# Fitting a helical minibinder to a Psychrobacter core-binding domain

The surface this binder covers is a mostly helical patch that mixes small and polar side chains with positively charged lysines and arginines. It belongs to the target, a core-binding (CB) domain-containing protein from Psychrobacter.

Target sequence: MFMTGFMRVLEEPKDKTNNVPTLRDAYTYFKSAKTSLAKGTIDTYDGQILNKLDDWLDISLNDISKSMISDKHKEISKHSKAQANATMRALRSVWNYCRDSFLDDNEDFFN

Starting binder, 71 residues: MSIDLSSLSPPEKELLRDFVDEARLILAEAYEEAEEKGASKDEAIKIFELALEEIRESFEEFVRLIEKLSS

Every structure here is predicted, and every verdict on binding is computed from those models rather than measured. Each candidate makes one or more swaps in the parent sequence, the best design so far, and its swaps are kept only if it improves on that parent. Target residues are labelled as such; all others are the binder's.

## L65E

How does L65E change binding to the target?

Result: It is predicted to erode binding. L65, in helix 2, has no stable contact, and glutamate only grazes target K81. Elsewhere E22, E29 and E61 gain contacts, but D21 loses its hydrogen bond to target Q83, which may matter more in this parent.

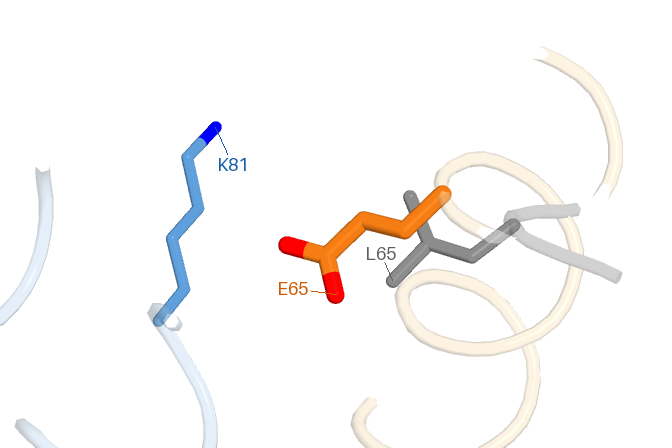
L65E beside target K81, with the old side chain gray, the new one orange and the target's residues blue. Only one of the repeated predictions is pictured each time, with dashes for its possible hydrogen bonds; the text goes by what most predictions agree on, which may be fewer bonds.

## E61D

Is binding up, down or flat after E61D?

Result: Flat, by prediction. E61, in helix 2, has no lasting partner on the target. The shorter aspartate forms a salt bridge with target K81, to no evident benefit.

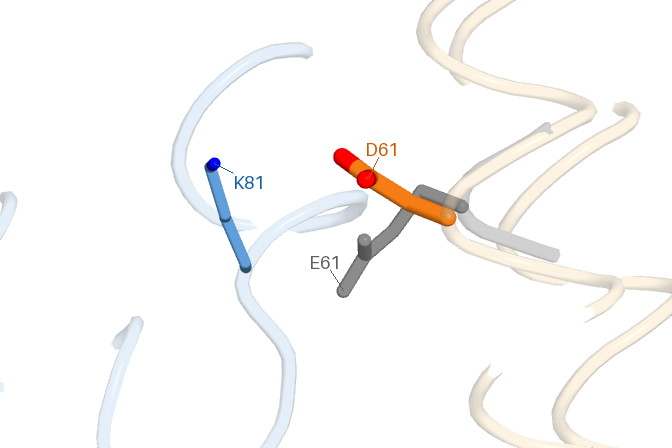
E61D shown with target K81.

## I45E

Would I45E make the binder better?

Result: Probably, yes, according to the prediction. Neither isoleucine nor glutamate holds a contact with the target from this helix 2 position, so contacts do not explain the gain. I45E joins the parent sequence.

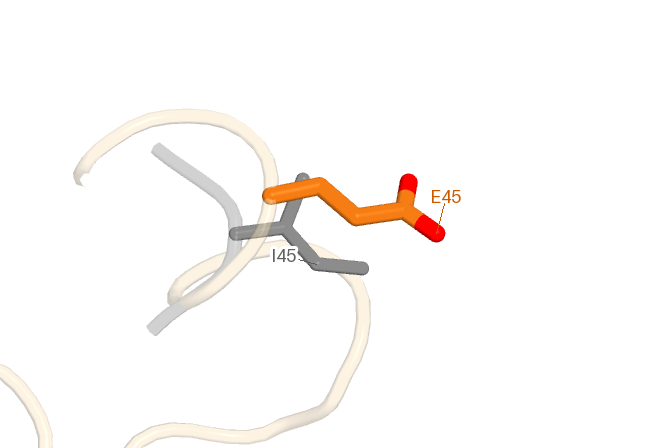
I45E, with no target residue near enough to draw.

## E35R, E60A and L65E

How do E35R, E60A and L65E together change binding?

Result: They sharply erode predicted binding. Position 35 in helix 1 and positions 60 and 65 in helix 2 lack stable target contacts both before and after. The drop is unexplained and cannot be assigned to one swap.

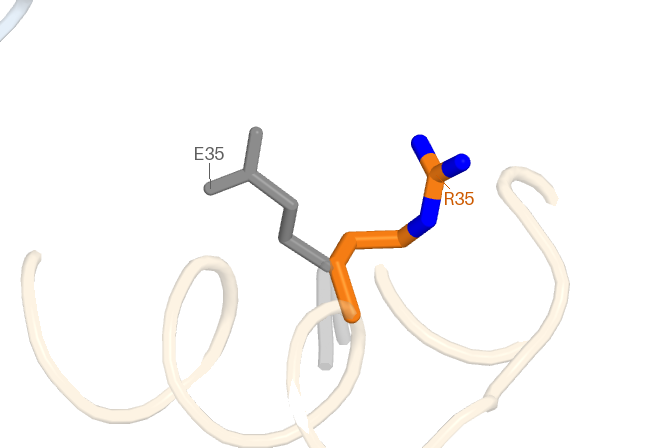
E35R, with no target residue within drawing range.

## L25M, E36D and E61A

Up, down or flat: where is binding after L25M, E36D and E61A?

Result: Flat, as modelled. In helix 1, methionine nestles against target T44, Y45, A86, R89 and A90 just as leucine does, while D36 lies near the like charge of target D100. A61 gives up a faint contact with target K81. R24 gains a hydrogen bond to the backbone of target G40 and E29 stops resting on target R89, so small effects may cancel.

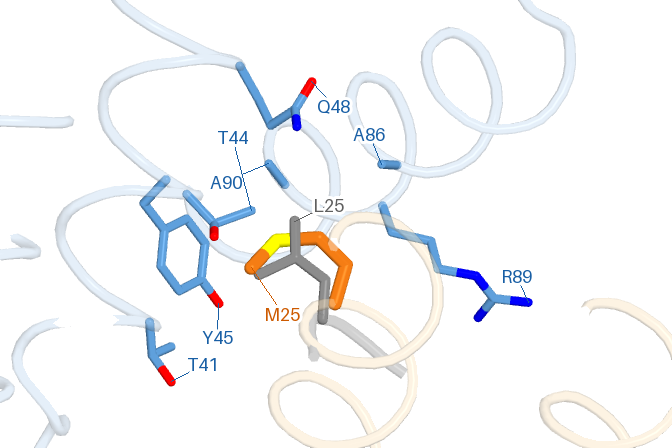
L25M among target T44, Y45, A86, R89 and A90.

## S7N

Would S7N improve the binder?

Result: Probably not; predicted binding looks unchanged. One small polar residue replaces another in a loop, and neither engages the target consistently.

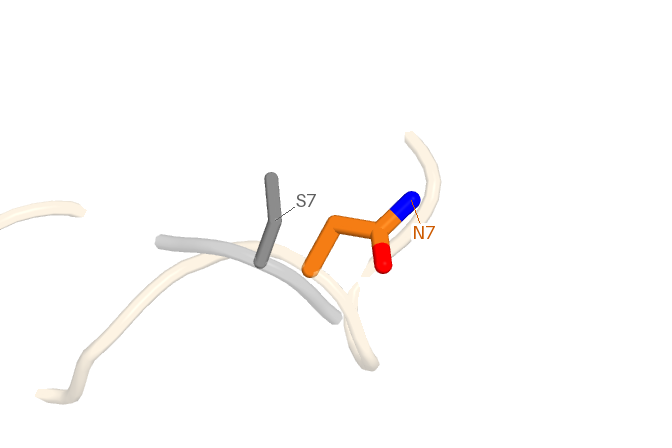
S7N, with no target residue close enough to show.

## D21N

What does D21N do to binding?

Result: It is expected to erode binding severely. D21, in helix 1, rests against target T44 and hydrogen-bonds to target Q83. Asparagine stays against the threonine and bonds to it instead, while D18 loses its packing against target Q83. Since the two side chains are similar in size, the charged carboxylate probably matters as a hydrogen-bond acceptor.

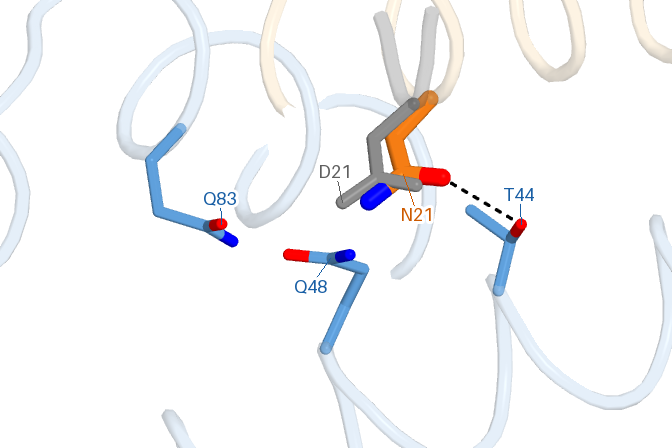
D21N with target T44, Q48 and Q83.

## E22D

Does binding go up, go down or stay flat after E22D?

Result: Far down, in the prediction. E22, in helix 1, lies against target A82 and N85 and hydrogen-bonds to the latter. Aspartate, one carbon shorter, keeps target A82 and forms a salt bridge with target R89, but loses target N85. In this parent, that seems a poor trade.

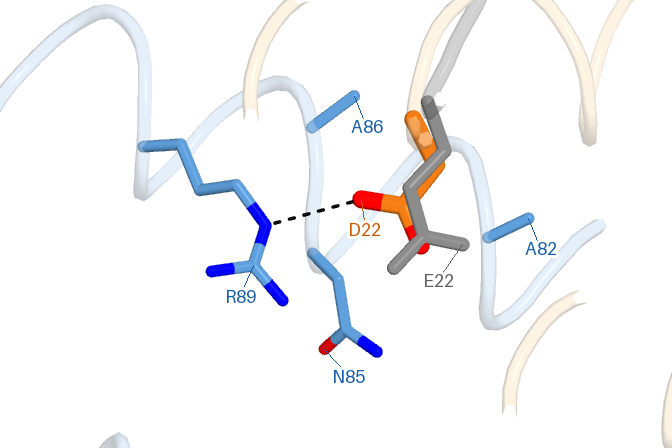
E22D with target A82, N85, A86 and R89.

## R17H, E22F and Y31F

Would R17H, E22F and Y31F make a better binder?

Result: Probably not; the prediction looks far worse. All sit in helix 1, where R17 brushes target Q83, E22 bonds to target N85 and Y31 has no regular partner. The candidate cannot be placed reliably on the target, so its new contacts and the swap responsible are unknown.

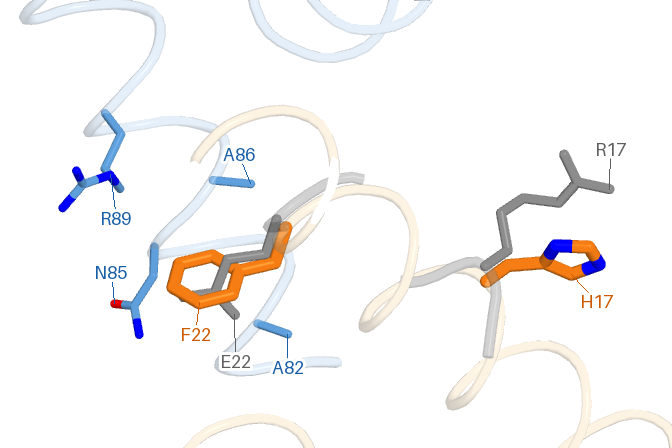
E22F and R17H with target A82, N85, A86 and R89.

## E22L

Briefly, how does E22L affect binding?

Result: It erodes computed binding. Leucine lies against target A82, N85 and A86, but its side chain cannot make glutamate's hydrogen bond to target N85. Added bonds from R24 to the backbone of target G40 and from E29 to target S93 do not compensate, suggesting that position 22 benefits from a polar interaction.

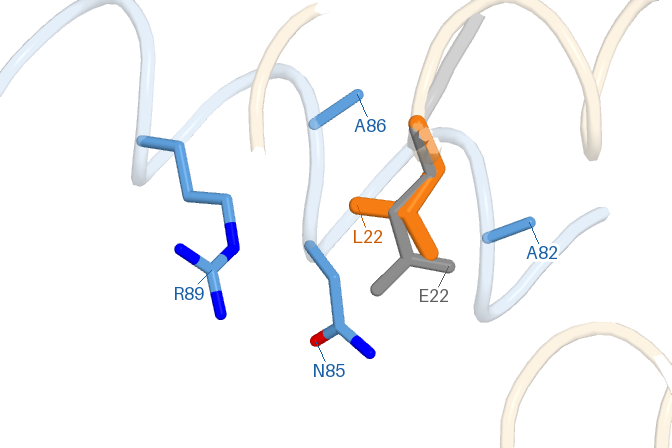
E22L beside target A82, N85, A86 and R89.

## E14Q, D18G and E22D

Is binding up, down or flat after E14Q, D18G and E22D?

Result: Up, by prediction, and all three helix 1 swaps enter the parent sequence. Position 14 gives up its hydrogen bond to target H79, and position 18 its bonds to target S80 and Q83, leaving only light touches. D22 loses target N85 but sits against target A82 and A86 and pairs with target R89. L15 now meets target S80, and R24 meets target T41 and T44.

E22D alone does badly, so its effect appears to depend on its companions. Perhaps glycine lets the helix settle closer, where a shorter acid fits, but this candidate does not isolate that swap.

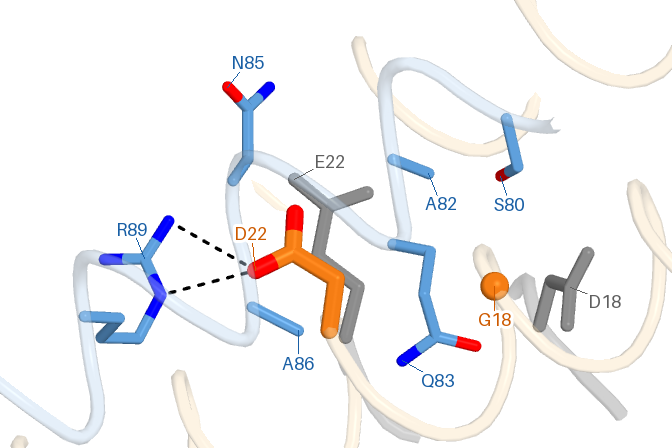
E22D and D18G with target S80, A82, Q83, N85, A86 and R89.

## G18F

Would G18F make the binder better?

Result: Probably not; it looks far worse in the model. G18 skims target S80, A82 and Q83, whereas with phenylalanine no dependable bound arrangement emerges. The ring probably has no room there.

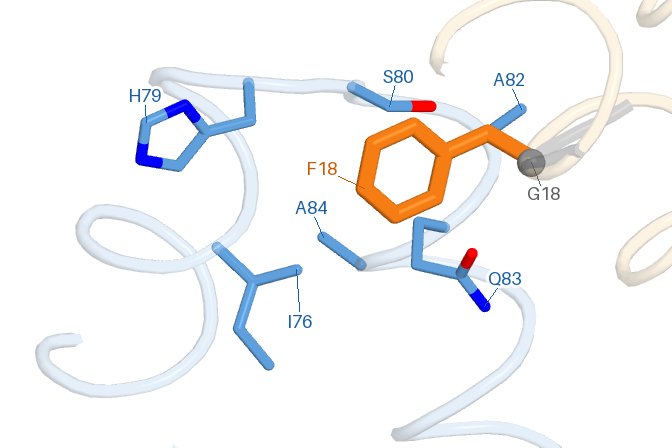
G18F laid onto the parent's pose, near target H79, S80, A82 and Q83.

## G18N

How does G18N change binding to the target?

Result: It greatly erodes predicted binding. Where glycine makes glancing contact, asparagine hydrogen-bonds to target S80 and Q83. However, L15 leaves target S80, D21 loses its bond to target Q83, and D22 leaves target A86. A side chain here seems to win contacts at its neighbours' expense.

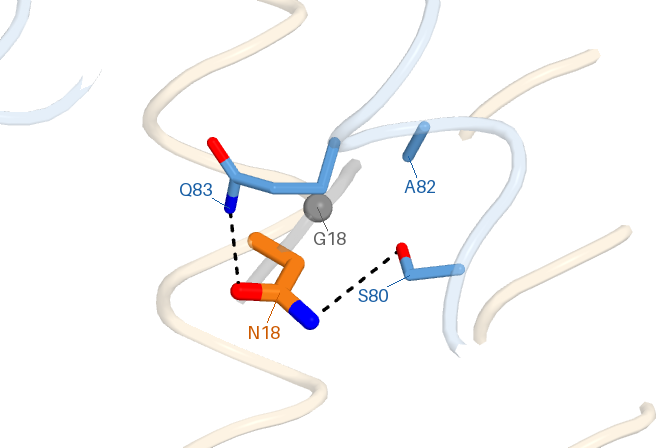
G18N with target S80, A82 and Q83.

## Q14M, F19W and E29Q

Up, down or flat: how does binding fare after Q14M, F19W and E29Q?

Result: Steeply down, as computed. In the parent's helix 1, Q14 and F19 only graze the target, while E29 forms salt bridges with target R89 and R92 and a hydrogen bond to target S93. The candidate has no trustworthy placement. Losing that negative charge is a plausible cause, though the other swaps may contribute.

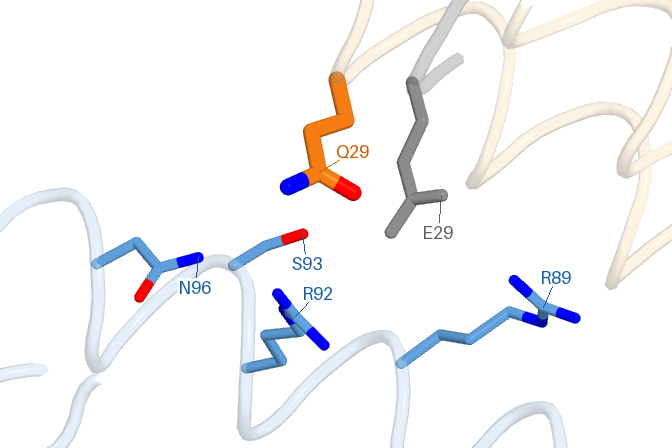
E29Q with target R89, R92, S93 and N96.

## L65E

Would L65E improve the current parent sequence?

Result: Probably, yes; predicted binding rises, and L65E is kept. Leucine has no stable contact, but glutamate lies along target K81 and hydrogen-bonds to its backbone. E61 also settles against that lysine, although L25 slips off target R89. The same swap hurts the starting design, so the intervening changes may position helix 2 to use it.

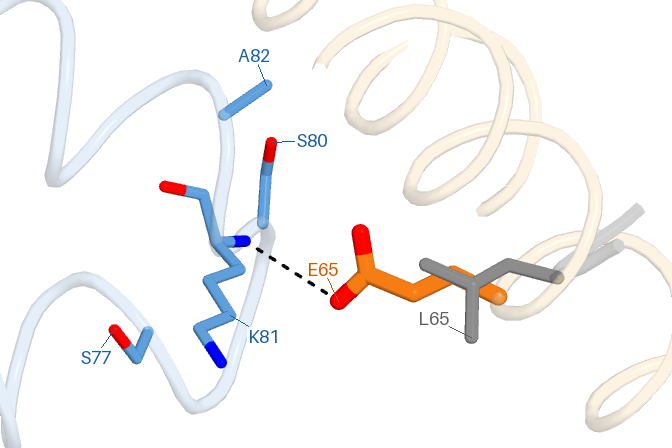
L65E with target S77, S80, K81 and A82.

## E61D

What does E61D do to binding with E65 in place?

Result: It leaves modelled binding as is. Packing against target K81 gives way to a salt bridge with it, and R24 loses its bond to the backbone of target G40. Either acid seems acceptable here.

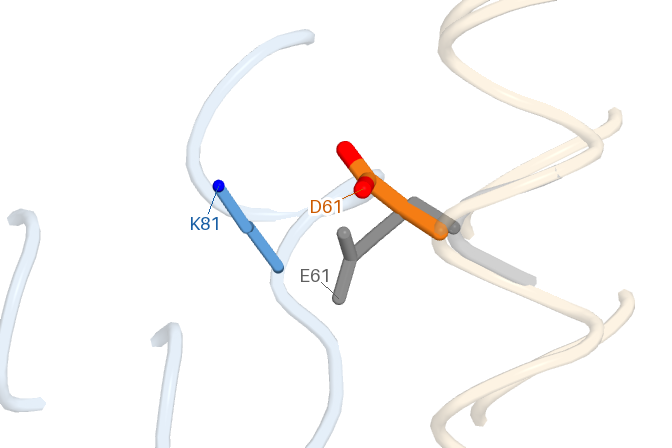
E61D next to target K81.

## G18V

Is binding up, down or flat after G18V?

Result: Far down, by prediction. Valine presses on target A82 and Q83, which glycine merely skims. D22, E54 and E61 pick up contacts, but L15 loses target S80, D21 its bond to target Q83, and D22 its contact with target A82. As with phenylalanine and asparagine, added bulk probably disturbs the fit of helix 1.

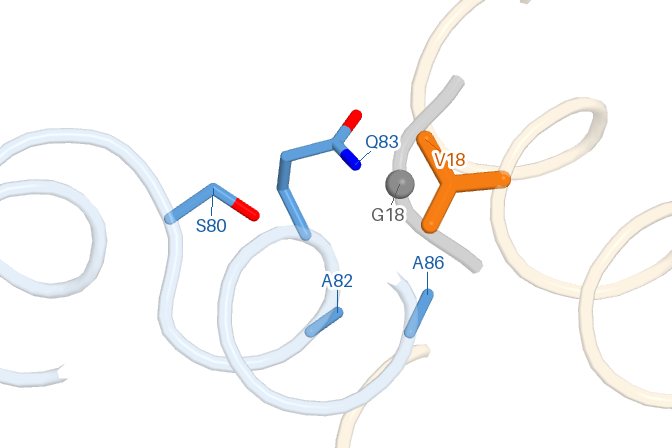
G18V with target S80, A82, Q83 and A86.

## D21S, A28N and E29L

Would D21S, A28N and E29L make the binder better?

Result: Probably not; predicted binding looks far worse. In the parent's helix 1, D21 bonds to target Q48 and Q83, A28 brushes target T41 and Y45, and E29 pairs with target R89 and R92. The new complex is too uncertain to read. Removing both acids may well be costly, but no single swap can be blamed.

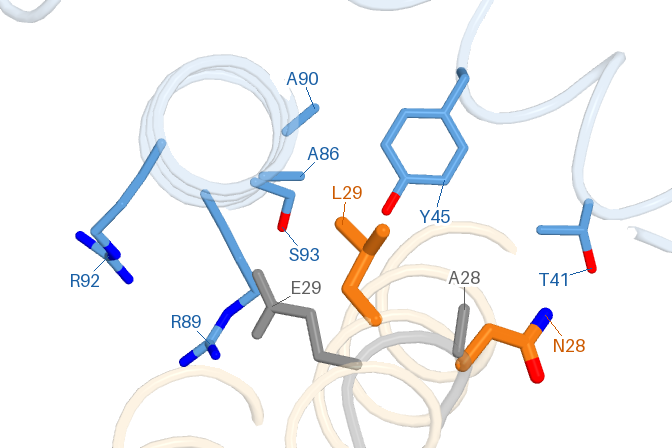
E29L and A28N with target T41, Y45, R89, R92 and S93.

## S6E, E49D and E61D

How do S6E, E49D and E61D change binding?

Result: They are predicted to leave it about the same. Position 6 in a loop and position 49 in helix 2 remain without lasting contacts, and D61 rests on target K81 as E61 does. E32 loses contact with target K34 at no apparent cost.

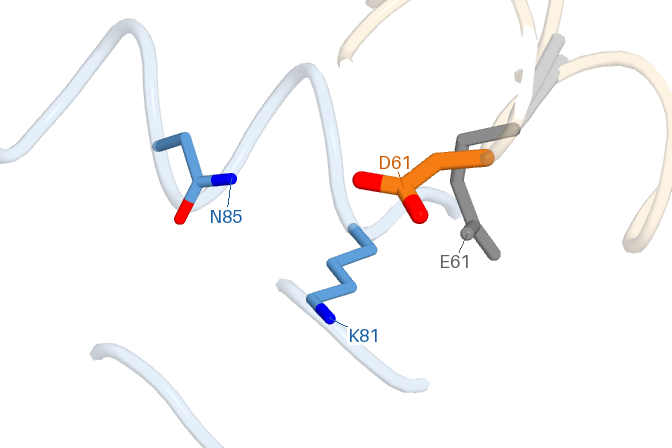
E61D with target K81 and N85.

## What does this target want from a binder?

The best design carries E14Q, D18G, E22D, I45E and L65E. It is predicted to bind far better than the start, with a confidently modelled interface.

Final sequence: MSIDLSSLSPPEKQLLRGFVDDARLILAEAYEEAEEKGASKDEAEKIFELALEEIRESFEEFVREIEKLSS

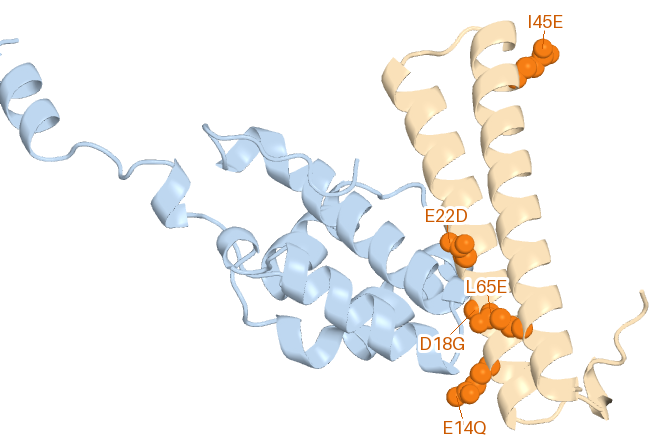
The final complex, with the target pale blue, the binder pale orange and side chains that differ from the start as orange spheres.

The predictions favor an interface carried by helix 1, with a hydrophobic centre flanked by acids. Leucine at 25 covers target T44, Y45 and A90, and methionine appears tolerated there. Aspartate at 21 hydrogen-bonds to target Q48 and Q83, aspartate at 22 pairs with target R89, and glutamate at 29 pairs with target R89 and R92. D22 is favored only in the company of Q14 and G18, and in that setting glycine at 18 beats every replacement tried.

Around this centre, L15 meets target S80, R24 lies along target G40, T41 and T44, and I26 rests on target R89. Helix 2 adds contacts with target K81 through either acid at 61 and through glutamate at 65, which helps only in the parent with the revised helix 1.

The predictions argue against bulk at 18, asparagine at 21 and leucine at 22. Candidates that remove the acid at 29 also fare badly, though that change is never tested alone. An extra salt bridge or hydrogen bond is no guarantee of improvement, especially when it displaces the contacts around it.